The target is a sugar-phosphate isomerase of the RpiB/LacA/LacB family.

Target sequence: MSSALAEPSGSKPPLLAAADPFGEALKDSLVAHLRQKGYTVDDSGTSAYYDAAAAVAKRVQADGSVRGLLFCGTGMGVGMIANKFSGVRAATCENVPAARCSRAINDANVLCLGGKVTSPADANDIADAWLAQEHAKVRYHR

Starting binder: GKLKTVRMTDDELDAFAEKLADEFFGEEEEDVAVYLASEPYENDNGEEKTRYYILIQDGNGNVEELPDYKVEKDEDNDGDEDIYFVTYYDDDDD

All structures and binding effects here were computed, so treat them as plausible estimates rather than measurements.

## Loop position 29

Aspartate in place of the binder's Glu29 made no real difference to predicted binding. The starting design, our initial baseline, had no reliable pose on the target. Asp29 made a backbone hydrogen bond to the target's Arg142, but the swap was not kept.

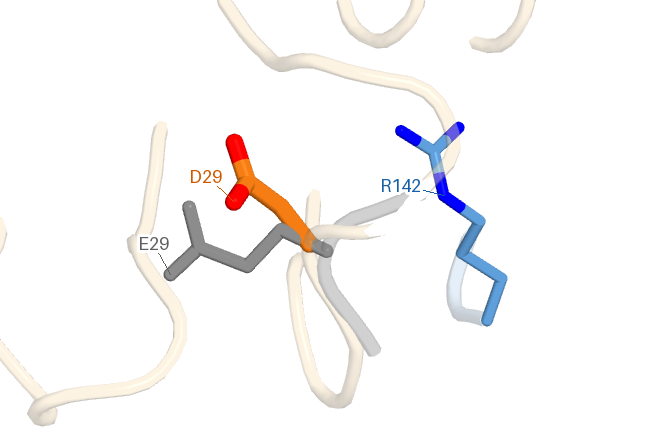
Aspartate in place of Glu29 near Arg142, with the old side chain gray, the new one orange and target residues blue. The close-ups each come from a single predicted structure, whose polar contacts are dashed; a bond that most other predictions lack is treated as absent in the text.

## Helix position 10

With glutamate in place of Asp10, modelled binding stayed about level. Glu10 formed salt bridges with the target's Lys137 and Arg139, plus a backbone hydrogen bond to Arg139. The charges matched, yet brought no overall gain, so the baseline stood.

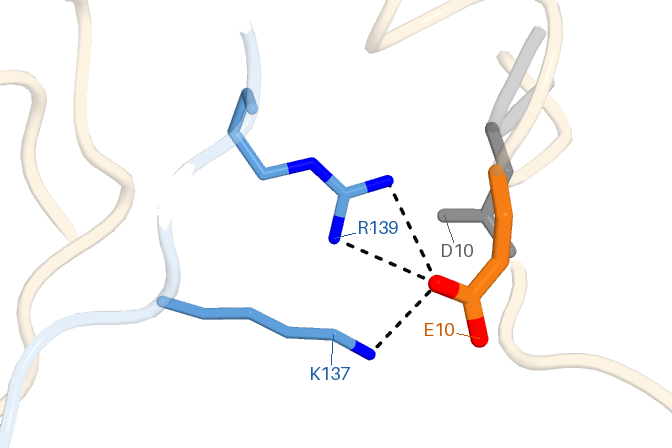
Glutamate in place of Asp10, with the target's Lys137 and Arg139.

## The first helix and loop

A variant bearing tyrosine in place of both Asp14 and Glu29, tryptophan in place of Ala17 and valine in place of Ala21 was predicted to stick less well than the baseline. Neither design settled convincingly on the target, so contacts could not explain the loss.

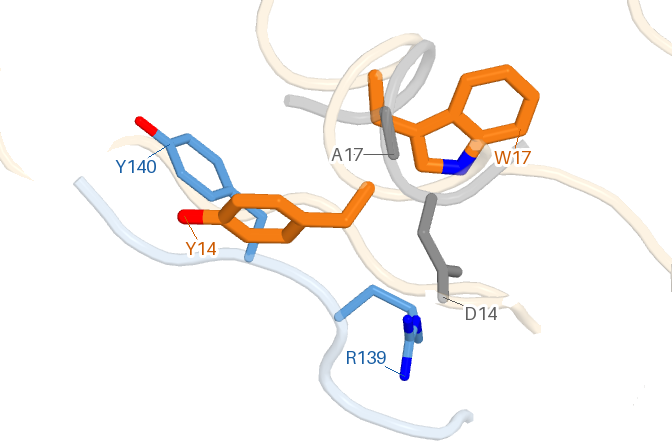
Tyrosine at 14 and tryptophan at 17, with the target's Arg139 and Tyr140.

## Positions 21 and 35

Glycine in place of Ala21, with tryptophan in place of Tyr35, gave a looser predicted partner. Again there was no dependable pose to interpret. Glycine tends to destabilize helices, but either swap could have been responsible.

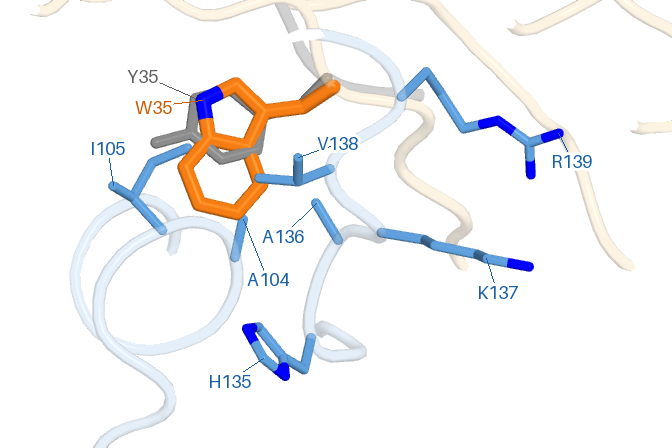
Tryptophan in place of Tyr35, with target residues including Ile105, Ala136 and Val138.

## Positions 40 and 51

With threonine in place of Pro40 and methionine in place of Arg51, the binder was expected to outbind the baseline by a wide margin. A credible pose emerged, with Thr40 in the second strand hydrogen bonding backbone to backbone with the target's Ala132. Met51 made no lasting target contact.

Proline lacks a backbone NH, so removing it plausibly helped this strand pair with the target, although the swaps were not tested separately. This became the baseline.

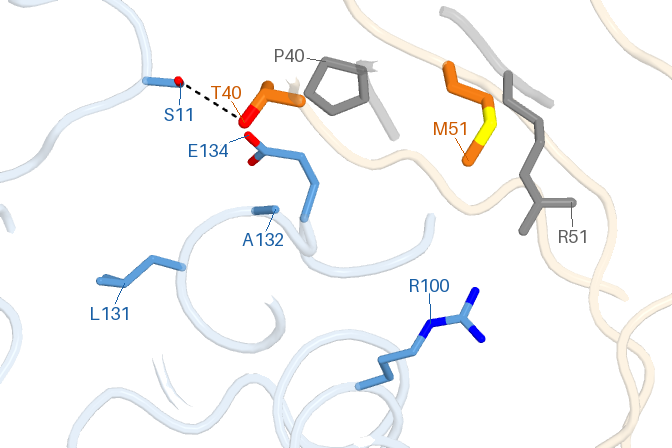
Threonine at 40 and methionine at 51, with target residues including Arg100, Ala132 and Glu134.

## Three glutamates

Isoleucine in place of Glu29, glutamine in place of Glu39 and serine in place of Glu42 lowered predicted affinity. Ile29 retained the backbone bond to the target's Arg142. Gln39 traded a salt bridge with Arg100 for a hydrogen bond to Gln133, while Ser42 only grazed Lys12, formerly a salt bridge partner. Losing two charge pairs may have contributed, and the baseline stayed.

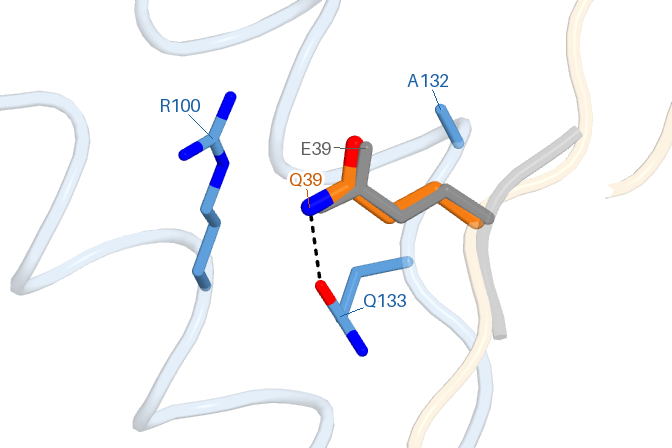
Glutamine in place of Glu39, with the target's Arg100, Ala132 and Gln133.

## Positions 10, 38 and 48

Glutamate in place of Asp10, with proline in place of both Ser38 and Glu48, caused a large loss in predicted binding. The pose became unreliable. Previously, Asp10 had paired with the target's Arg139, Ser38 had made backbone bonds to Gln133 and Glu134, and Glu48 had hydrogen bonded to Ser11. Since Glu10 alone had been neutral in the starting design, the two strand prolines were the likelier cause.

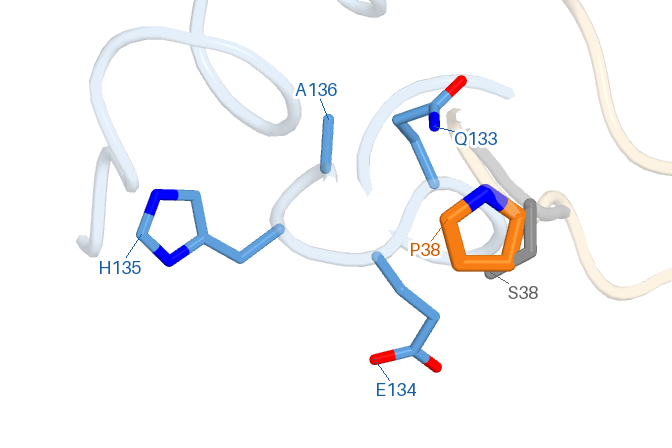
Proline in place of Ser38, beside the target's Gln133 through Ala136.

## Strand position 35

When tryptophan in place of Tyr35 was applied alone, modelled binding weakened. Tyr35 had rested against the target's Ile105, Ala136, Lys137 and Val138, and tryptophan kept all but Lys137. The larger ring apparently fitted this mostly hydrophobic patch less well, so tyrosine stayed.

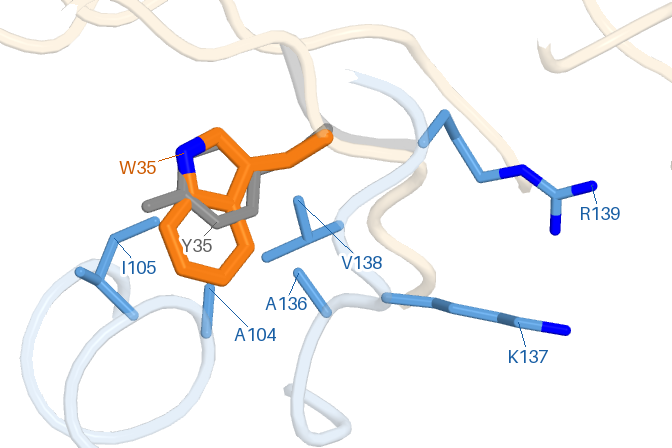
Tryptophan in place of Tyr35, with target residues including Ile105, Lys137 and Val138.

## Positions 14 and 53

The variant with tyrosine in place of Asp14 and glutamine in place of Tyr53 was predicted to stick far less well. Asp14 had formed a salt bridge with the target's Arg139, and Tyr53 a hydrogen bond with Gln133. With both replaced, no trustworthy pose remained, though their separate costs were unknown.

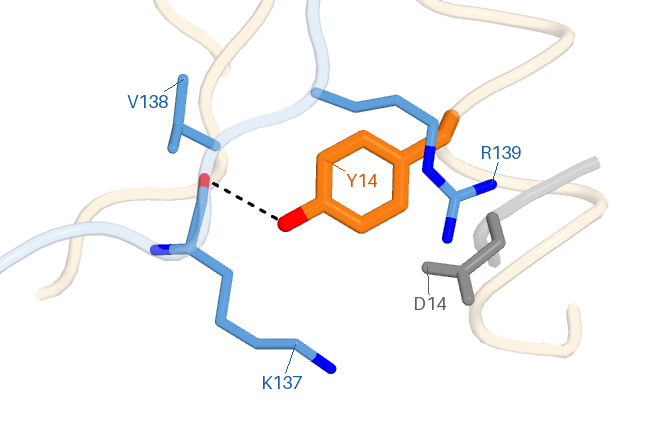
Tyrosine in place of Asp14, with the target's Lys137, Val138 and Arg139.

## Strand position 36

Glutamate in place of Leu36 made the binder a tighter predicted partner. It preserved leucine's backbone bond with the target's Lys137 and its packing against Arg139, then added a salt bridge to that arginine. The binder's Tyr84 also began packing against and hydrogen bonding to Arg139.

Glutamate probably suited the site because its methylenes can lie along arginine while its tip complements the charge. This became the baseline.

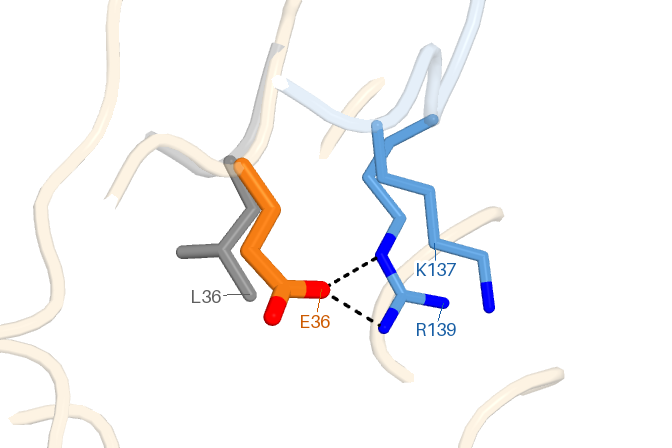
Glutamate in place of Leu36, with the target's Lys137 and Arg139.

## Positions 15, 23, 31 and 39

With aspartate in place of Ala15, lysine in place of Glu23, glutamate in place of Asp31 and tyrosine in place of Glu39, the binder was computed to outperform the baseline. Helix positions 15 and 23 had no regular target contact before or after, and 31 kept its backbone bond with the target's Arg142.

Tyr39 gave up the salt bridge to Arg100 and lay against Arg100, Ala132 and Gln133, while the binder's Tyr53 lost a hydrogen bond to Arg100. Broader packing may have outweighed those losses, but no variant isolated it. All four swaps were carried forward.

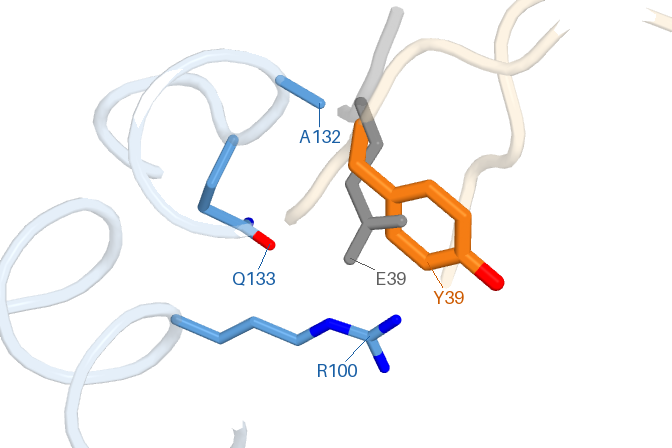
Tyrosine in place of Glu39, with the target's Arg100, Ala132 and Gln133.

## Positions 27, 51 and 94

Proline in place of Glu27, arginine in place of Met51 and asparagine in place of Asp94 raised predicted affinity. Contacts did not explain why: loop position 27 still just brushed the target's Arg142, and the others made no consistent contact. All three entered the baseline. Restoring Arg51 also suggested that the earlier jump had come mainly from replacing Pro40.

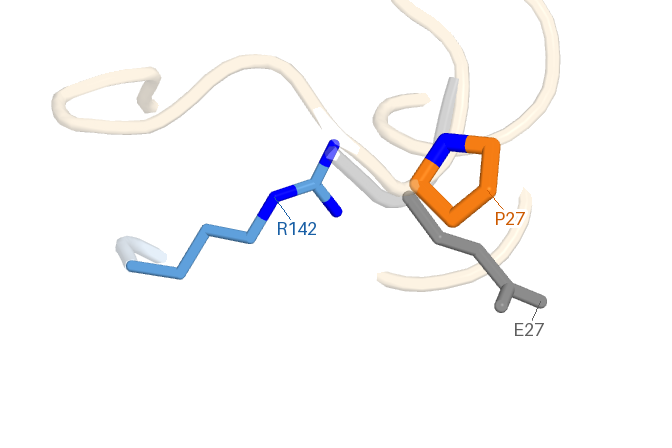
Proline in place of Glu27, near the target's Arg142.

## Position 29 revisited

Glutamine in place of Glu29 had little effect on predicted binding. The hydrogen bond to the target's Arg142 persisted, as it had with isoleucine, presumably because it used the backbone. Glu29 stayed.

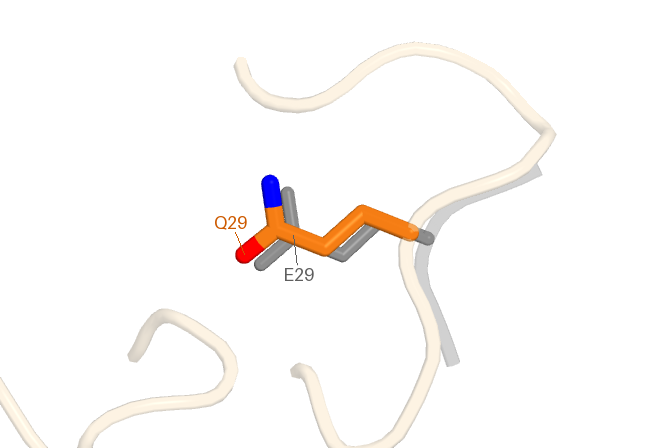
Glutamine in place of Glu29, with no target residue near enough to draw.

## Positions 13, 17, 22 and 33

With asparagine in place of Leu13, glycine in place of Asp22 and lysine in place of both Ala17 and Ala33, modelled binding weakened sharply. Asn13 scarcely reached the target's Arg139, which leucine had packed against, and Gly22 lost the salt bridge to Arg142. Lys17 touched Tyr140 as well as Arg139, putting like charges together, while Lys33 still packed on His141.

Elsewhere, the binder's Val34 gained packing on Tyr140, but Tyr35 lost Lys137 and Tyr84 lost Arg139. Disruption around both arginines seemed the likely cause, and the variant was dropped.

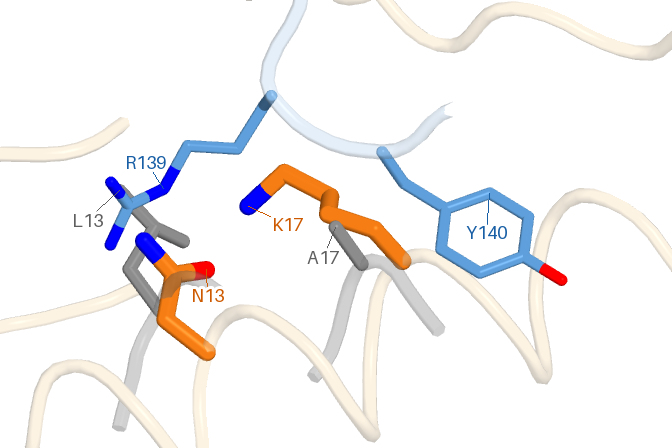
Lysine at 17 and asparagine at 13, with the target's Arg139 and Tyr140.

## Strand position 31

The binder bearing aspartate in place of Glu31 was predicted to stick about as well as the baseline. Both acids bonded backbone to backbone with the target's Arg142, so side chain length seemed unimportant. Glu31 remained.

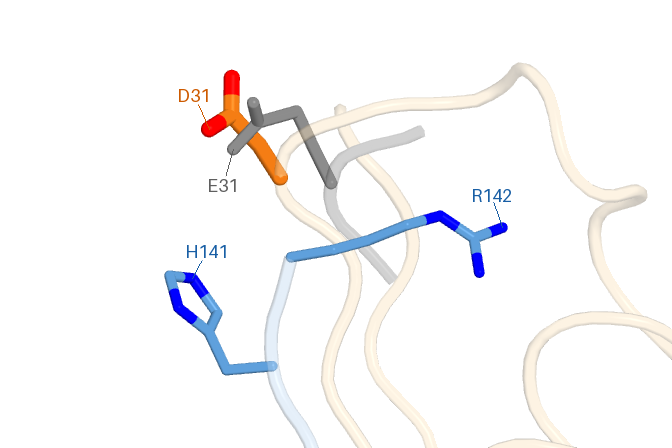
Aspartate in place of Glu31, with the target's His141 and Arg142.

## Strand position 40

Alanine in place of Thr40 left predicted affinity essentially unchanged, and the baseline stood. The backbone bond with the target's Ala132 survived, suggesting that this position needed an available backbone more than threonine's hydroxyl.

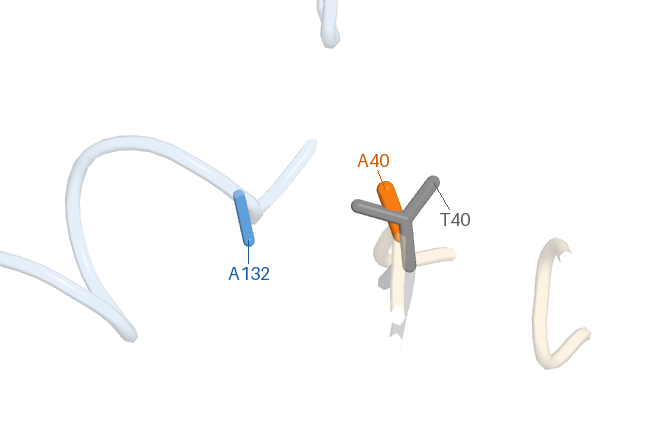
Alanine in place of Thr40, with the target's Ala132.

## What the predictions favor

The best design was the variant that introduced Pro27 and Asn94 and restored Arg51. It also carried Asp15, Lys23, Glu31, Glu36, Tyr39 and Thr40, and had a confident modelled interface with far better predicted binding than the start.

Final binder: GKLKTVRMTDDELDDFAEKLADKFFGPEEEEVAVYEASYTYENDNGEEKTRYYILIQDGNGNVEELPDYKVEKDEDNDGDEDIYFVTYYDDDDN

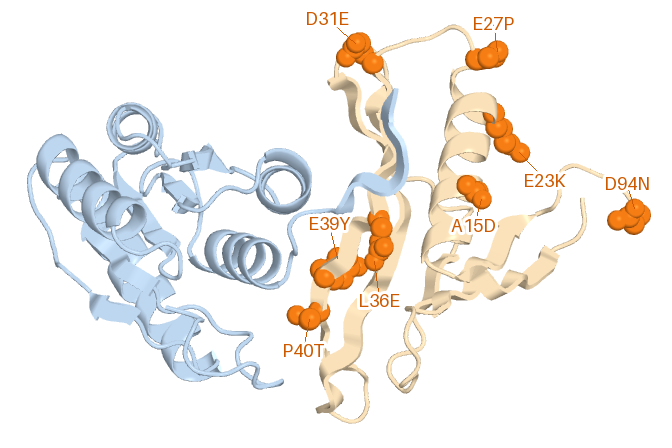
The final complex, with the target pale blue, the binder pale orange and side chains differing from the start as orange spheres.

Above all, the predictions favored a binder strand, positions 31 to 40, pairing its backbone with the target's stretch from Ala132 to Arg142. Positions 29, 31 and 40 bonded through the backbone and tolerated modest side chain changes.

The target's arginines were best met by acids: Asp10, Asp14 and Glu36 for Arg139, supported by Leu13, Ala17 and Tyr84, and Asp22 for Arg142. The target's Ile105 took hydrophobic packing from Tyr35, Leu55 and Val63, while Tyr39 covered Arg100, Ala132 and Gln133, and Tyr53 hydrogen bonded to Gln133.

The clearest swap to avoid was tryptophan at 35. Grouped swaps also argued, less directly, against proline in the pairing strand, lysine beside Arg139, and removing the acids facing Arg139 and Arg142.